Student: The target is a SpoIIAA-like protein from Thermosporothrix: MYSFNEEQWPIVSIHNDGETTLADMEEHIAFWERCLARQEPFGVLLTQNGEAQQSSKEVRALSNQWRLANKPRIAQYCAGMAMVTTSSKMLALYKPIAAMIARKSMGCPGQIFTSKEQARSWLMQHIERLTFLYTTRD

The starting binder is a nanobody, numbered sequentially along its chain: EVQLVESGGGLVQPGGSLRLSCTASGMDISSNDVGWYRQAPGNQRELAATITKTGDLKYADSVKGRFTISRDKNTVYLQMNSLKPEDTAVYYCHLEIYFWGGIELEYWGQGTQVTVSS

Modelled complex:
């Protein structure tokens, strides 16, 4: 199940709690589509309860197909994905590879943090960098 | 990039043993789904053994009691004992990564040949 918040644009928040159904993934995709449709740089703050959960085969296929088809759009507007966890286990496991995973799956920068404040600061730096690139290309 | 490097295949007589290894370059796999699939000539690729991210072990019925899967930080192992000609196949290392934002990635090794022949 996902919760979404875009009230603090250009930083949007996605929270995952529990199992992800097909309907949950469709809502997740719809949220990404709304963000991308603004056609301006934004950053994504990600949180979840517990460890990442394995999705059903159908949910995984929907997610993967959408991400692969939209990777150029994501790379164009998503300045970064910042994951926040209080779990020392999850931090140790994923911090060394977070940037690689985000780049490979979503086409954007990625990083893991232990505080939302650090994550938001990192996201704003990347949003500003991406915004600068757009203004200098014209 | 994540790369899976397999080793330990070869030719062995029936009743023999082999130990397969698969090393994930620069990555701790202790909380990921990792395992071994195999494909014999003319057949579809099938599960041989897997360790889930929660540590649960799963084996194909045809290998239960003969194969033992294990892992350490970067490497997954398959100890294959009491090998039979029907175990002849290419064995593939398999890794699934589950990550924030609904991201799930799948990786396969290039495969290592196991041949059990009298």
């Amino acid at each position: 199940m996902y919760s979404f918040n875009e009230e603090q644009w250009p930083i949007v928040s996605i929270h995952n709690d529990g199992e992800t159904t097909l309907a949950d993934m469709e809502e997740h995709i719809a949220f990404w589509e709304r963000c991308l449709a603004r056609q301006e740089p934004f950053g994504v703050l990600l949180t979840q309860n517990g460890e990442a959960q394995q999705s059903s085969k159908e949910v995984r296929a929907l997610s993967n197909q959408w991400r692969l088809a939209n990777k150029p759009r994501i790379a164009q507007y998503c300045a970064g994905m910042a994951m926040v966890t209080t779990s020392s286990k999850m931090l140790a496991l994923y911090k060394p590879i977070a940037a690689m995973i985000a780049r490979k799956s979503m086409g954007c920068p990625g990083q893991i943090f232990t505080s939302k404040e650090q994550a938001r600061s990192w996201l704003m730096q990347h949003i500003e960098r991406l915004t600068f690139l757009y203004t200098t290309r014209d | 990039e994540v790369q899976l490097v397999e080793s330990g295949g070869g030719l062995v007589q029936p009743g023999g043993s082999l130990r397969l290894s698969c090393t994930a370059s620069g990555m701790d796999i202790s909380s990921n789904d990792v395992g071994w699939y195999r494909q014999a000539p003319g057949n579809q690729r099938e599960l041989a053994a897997t360790i889930t991210k929660t540590g649960d072990l799963k084996y194909a019925d045809s290998v239960k009691g003969r194969f033992t899967i294990s892992r350490d930080k970067n490497t997954v192992y398959l100890q294959m004992n009491s090998l039979k000609p029907e175990d002849t196949a290419v064995y593939y290392c398999h890794l699934e990564i589950y990550f924030w934002g609904g991201i799930e990635l799948e990786y396969w090794g290039q495969g290592t040949q196991v041949t059990v022949s009298s």

How does it sit?

Tutor: Mostly through its CDR3 loop. Binder Phe99 and Trp100 lie on a hydrophobic patch around target Met83 and Tyr94, while binder Glu104 pairs with target Arg60. All structures and outcomes here are computed, not measured.

Student: What about phenylalanine in place of Gly101, proline in place of Glu104 and aspartate in place of Glu106? Of these binder residues, only Glu104 makes firm contacts, with target Ser55 and Arg60.

Tutor: That variant ranks lower, so the starting design remains the parent. Its placement is too uncertain to explain why.

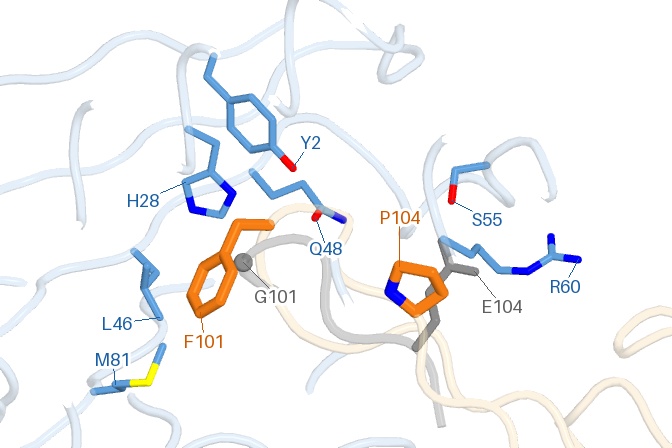
Phenylalanine in place of Gly101 and proline in place of Glu104, old side chains gray and new orange, with target Leu46, Ser55 and Arg60 in blue. Only one of the repeated predictions is pictured each time, with dashes for its possible hydrogen bonds; the text follows the consensus of the predictions, so the two can differ.

Student: And phenylalanine in place of Asn32, in CDR1, which only grazes target Tyr94?

Tutor: The swap is predicted to improve binding and is kept. The ring rests against target Leu93, Tyr94 and Ile97, probably covering greasy surface that a small amide cannot.

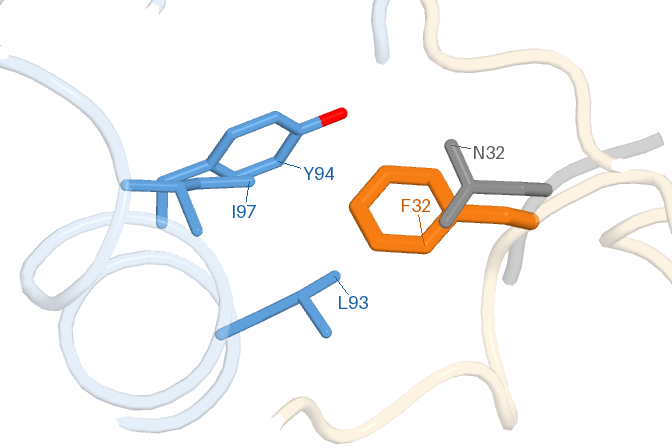
Phenylalanine in place of Asn32, with target Leu93, Tyr94 and Ile97.

Student: In CDR3, what about leucine in place of Trp100, which spans target Leu46 to Gln48, Met83, Tyr94 and Ile112?

Tutor: It is expected to hurt, so the parent stays. Leucine reaches only target Gln48, Met83 and Met90, and binder Glu104 loses its salt bridge. With the loop otherwise unchanged, leucine seems too small.

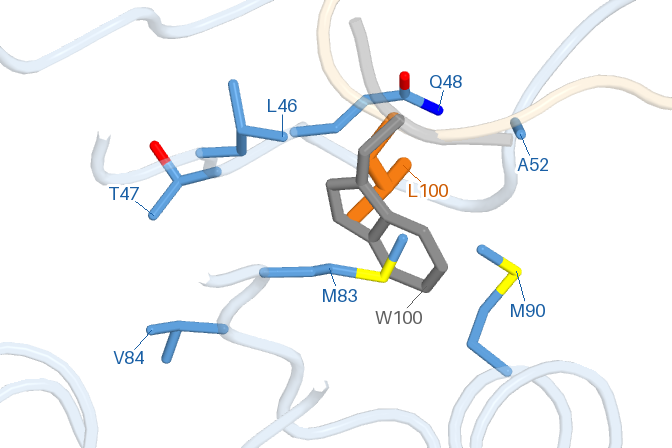
Leucine in place of Trp100, with target Gln48, Met83 and Met90.

Student: Phenylalanine in place of Tyr98, which hydrogen-bonds to target Gln54?

Tutor: Predicted affinity is about the same, and the parent stands. That bond disappears, but packing on target Ala52 and Gln54 and a backbone bond to Tyr94 persist, suggesting the hydroxyl is dispensable.

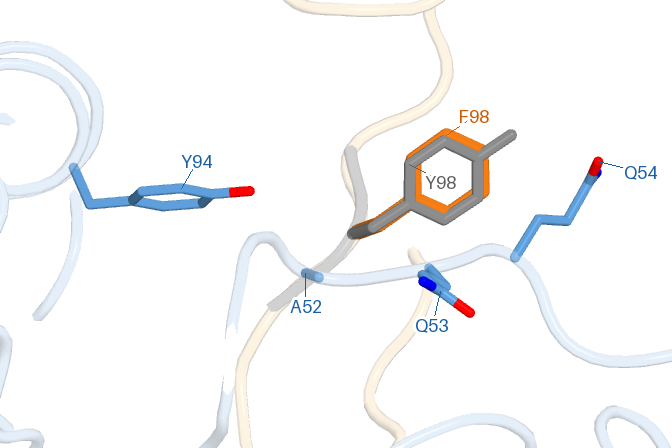
Phenylalanine in place of Tyr98, with target Ala52, Gln54 and Tyr94.

Student: What of glycine, leucine, phenylalanine and serine in place of Phe99, Trp100, Gly101 and Gly102, respectively? Both old rings touch target Met83 and Tyr94; the glycines hardly touch anything.

Tutor: This ranks higher and becomes the parent. The binder shifts, and its Leu100 meets target Tyr94, Ala98 and Ile101, the former partners of binder Phe99. Its Phe101 settles among target Leu46, Met81, Met83 and Ala102, its Ser102 backbone bonds to target Tyr2, and its framework Glu1 forms salt bridges with target Arg67 and Lys71. Glycine may let the loop seat differently, but no single swap can take credit.

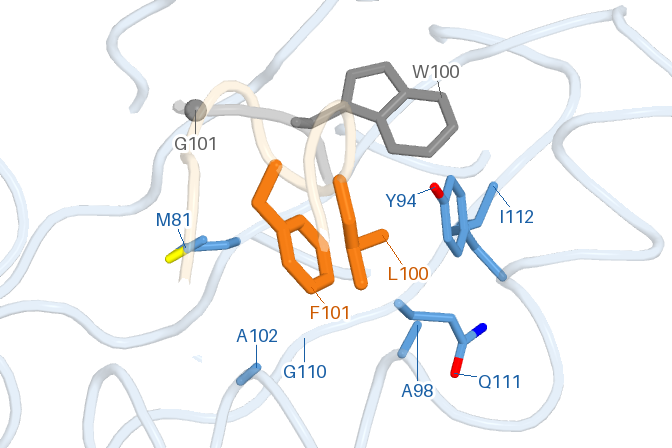
Leucine in place of Trp100 and phenylalanine in place of Gly101, with target Met81, Tyr94 and Ala98.

Student: Glutamine in place of Glu96, which hydrogen-bonds to target Gln54 and salt-bridges Arg60?

Tutor: It ranks about level and is not kept. Glutamine retains the hydrogen bond and packing, so the charge appears to add little.

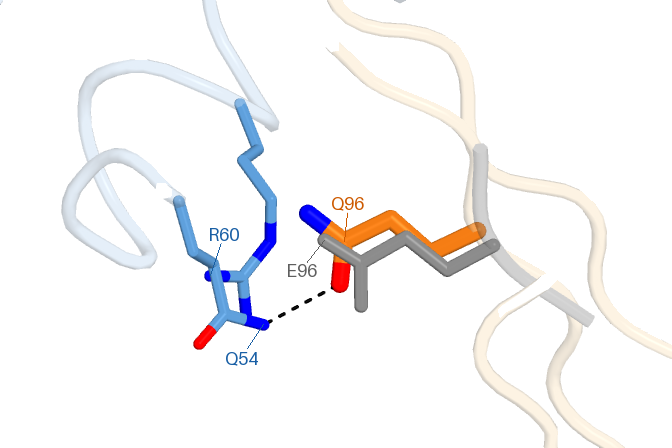
Glutamine in place of Glu96, with target Gln54 and Arg60.

Student: In CDR1, methionine in place of Ser31, which bonds to the backbone of target Leu93 and touches Tyr94?

Tutor: Predicted affinity is lower, so serine stays. Methionine lies against target Leu93 and Ile97 without that hydrogen bond, while binder Glu1 and Leu100 lose contacts. The added bulk may nudge the binder out of position.

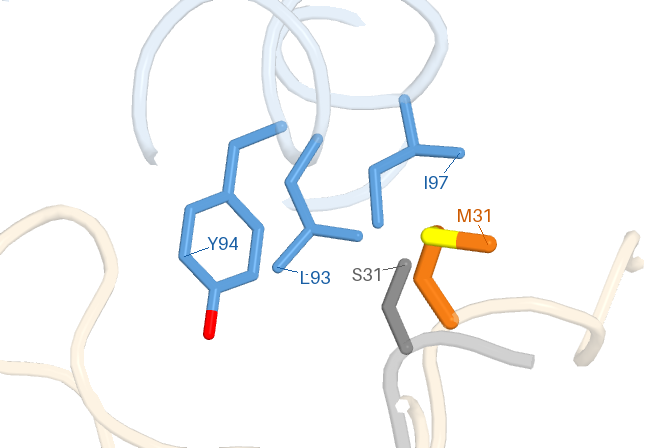
Methionine in place of Ser31, with target Leu93, Tyr94 and Ile97.

Student: Back in CDR3, leucine in place of Ile103, which leans on target Met106?

Tutor: That is expected to help and is carried forward. Leucine reaches target Met81 too, perhaps because branching farther from the backbone fits between the methionines. Binder Glu104 gains contact with target Met25, though binder Ser102 loses its backbone bond.

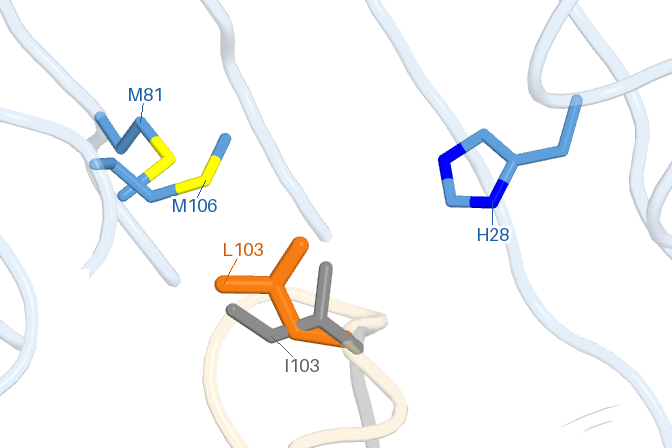
Leucine in place of Ile103, with target Met81 and Met106.

Student: Arginine in place of Gly99, aspartate in place of Glu104 and histidine in place of Tyr107? The glycine skims target Gln48, the glutamate bonds to target Ser55, Ser63 and Asn64, and the tyrosine to target Ser105.

Tutor: Together they are predicted to impair binding greatly and are dropped. Arginine bonds to target Asn16 and Gln48, but aspartate holds only target Ser55, and histidine loses the hydrogen bond. Arginine may crowd the loop, though the effects cannot be separated.

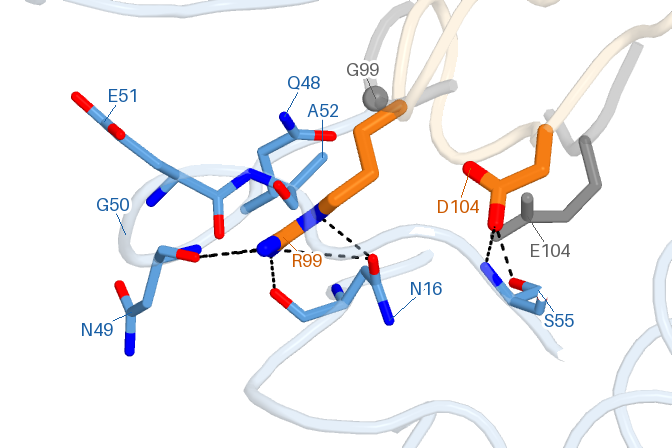
Arginine in place of Gly99 and aspartate in place of Glu104, with target Asn16, Gln48 and Ser55.

Student: Glutamate in place of Asp28 in CDR1, glycine in place of Ser102 and isoleucine in place of Leu105? The first two make only glancing contacts; the leucine rests on target Arg67 and Ser105.

Tutor: The variant ranks lower and is set aside. Glutamate stays peripheral, glycine's backbone bonds to target Tyr2, and isoleucine keeps both partners. The cost may lie nearby, where binder Leu103 loses target Met81 and binder Glu104 loses target Met25.

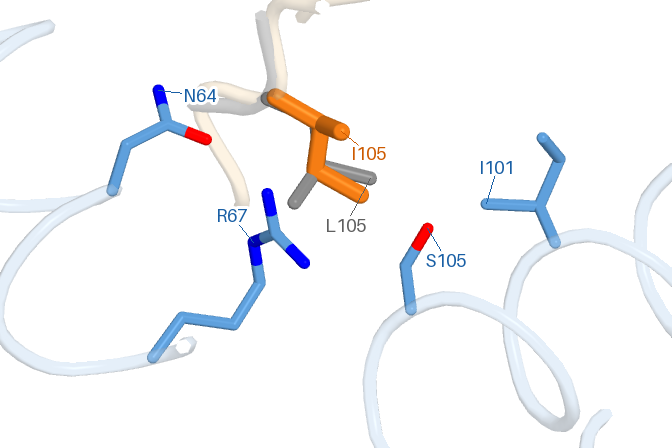
Isoleucine in place of Leu105, with target Arg67 and Ser105.

Student: Just threonine in place of Ser102, which sits loosely near target Tyr2 and Leu46?

Tutor: No real change is predicted, so serine remains. Threonine touches target Ile14, Asn16 and Leu46, and its backbone bonds to Tyr2. Lost contacts at binder Ser31 may offset this.

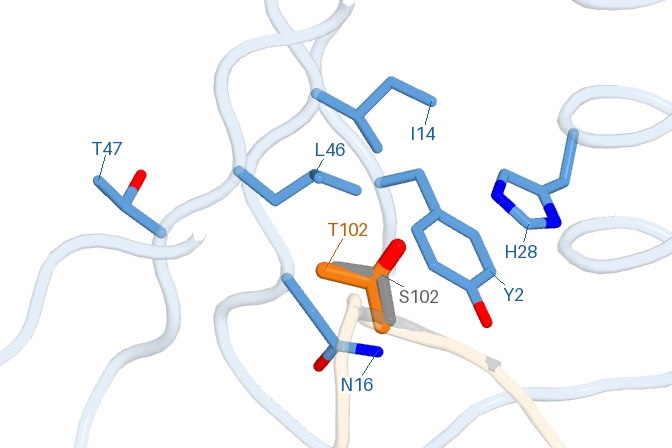
Threonine in place of Ser102, with target Tyr2, Ile14, Asn16 and Leu46.

Student: Aspartate in place of Glu106, which now engages target Arg60 and Asn64?

Tutor: It ranks alongside the parent, which stays. The shorter acid keeps the salt bridge and backbone bond, so either length seems to serve.

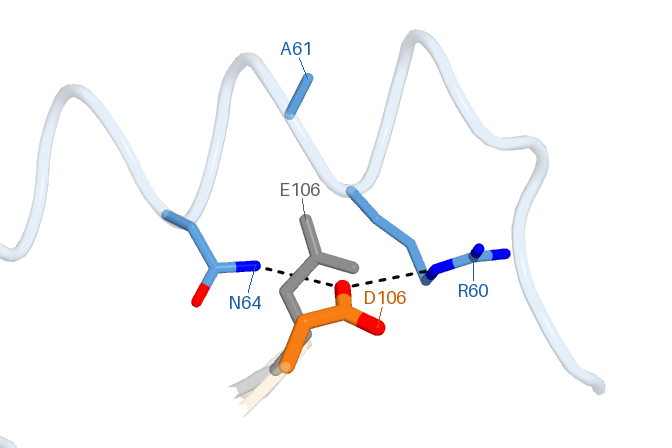
Aspartate in place of Glu106, with target Arg60 and Asn64.

Student: Serine in place of Phe101, which sits among target Leu46, Met81 and Met83?

Tutor: Predicted affinity is far lower, and the ring stays. Serine bonds to target Tyr2 and Gln48, the binder shifts, and its Glu1 loses both salt bridges. Filling that hydrophobic pocket probably anchors the parent's pose.

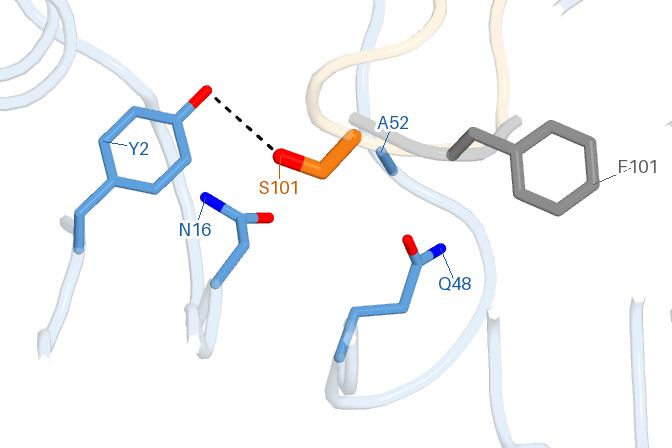
Serine in place of Phe101, the old binder overlaid on the new pose, with target Tyr2, Asn16 and Gln48.

Student: Glutamate in place of Asp33 in CDR1, serine in place of Gly99 and glycine in place of Leu105? Only the leucine has substantial contacts, with target Arg67 and Ser105.

Tutor: These are expected to hurt badly and are discarded. No reliable arrangement emerges, so contacts cannot explain the drop.

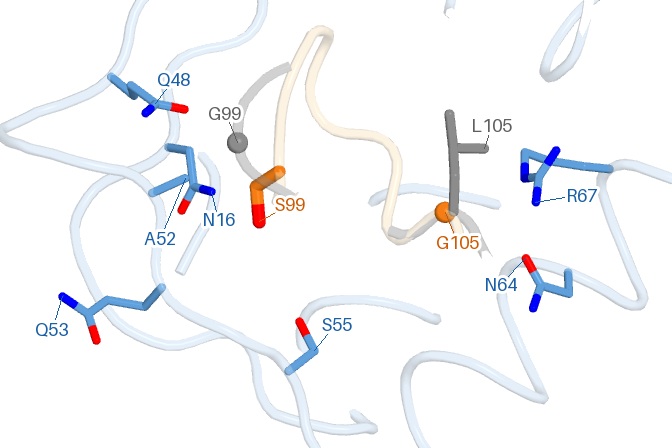
Serine in place of Gly99 and glycine in place of Leu105, with target Gln48, Ala52 and Arg67.

Student: Threonine in place of Tyr98, tyrosine in place of Phe101 and proline in place of Glu104? On the target, the first touches Ala52 to Gln54, the second fills the pocket, and the third bonds to Ser55, Ser63 and Asn64.

Tutor: This ranks higher and becomes the parent. Threonine keeps the backbone bond to target Tyr94. Tyrosine fills the pocket and adds hydrogen bonds to the backbones of target Ala98 and Gln111. Proline nestles against target Met25, Arg60 and Ser63. The added bonds and a stiffer loop could both contribute, but neither is isolated.

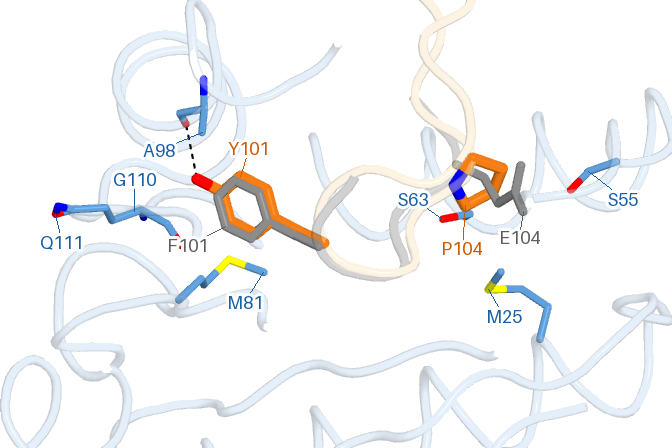
Tyrosine in place of Phe101 and proline in place of Glu104, with target Met25, Ser63, Ala98 and Gln111.

Student: Which design is best overall?

Tutor: That last variant, which ranks far above the start and has a confidently predicted interface: EVQLVESGGGLVQPGGSLRLSCTASGMDISSFDVGWYRQAPGNQRELAATITKTGDLKYADSVKGRFTISRDKNTVYLQMNSLKPEDTAVYYCHLEITGLYSLPLEYWGQGTQVTVSS

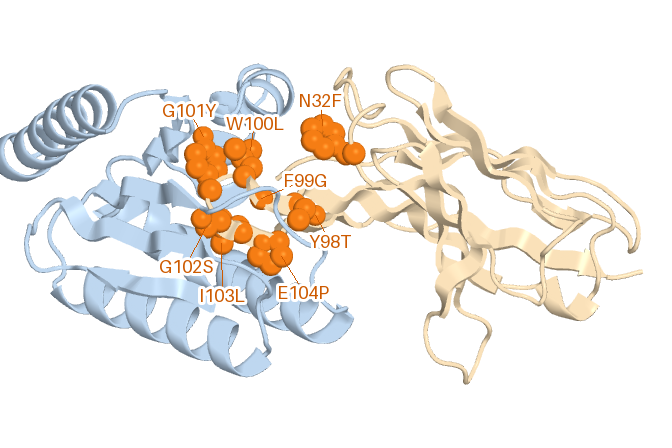
The final complex, target pale blue and binder pale orange, with side chains that differ from the start as orange spheres.

Student: So what does this target want?

Tutor: The predictions favor an aromatic ring at binder position 101, in the pocket lined by target Leu46, Met81 and Met83. Around it they favor binder Gly99 and Leu100, supported only as part of a group, and leucine at 103. Binder Phe32 covers the neighboring hydrophobic helix.

At the polar rim, binder position 96 accepts glutamate or glutamine, and 106 either acid. The predictions discourage serine at 101, methionine at 31, and the combinations that replace binder Gly99 or Leu105. They also warn against judging a swap out of context: binder Leu100 and Pro104 each appear in a lower-ranked variant, yet both belong to the best design.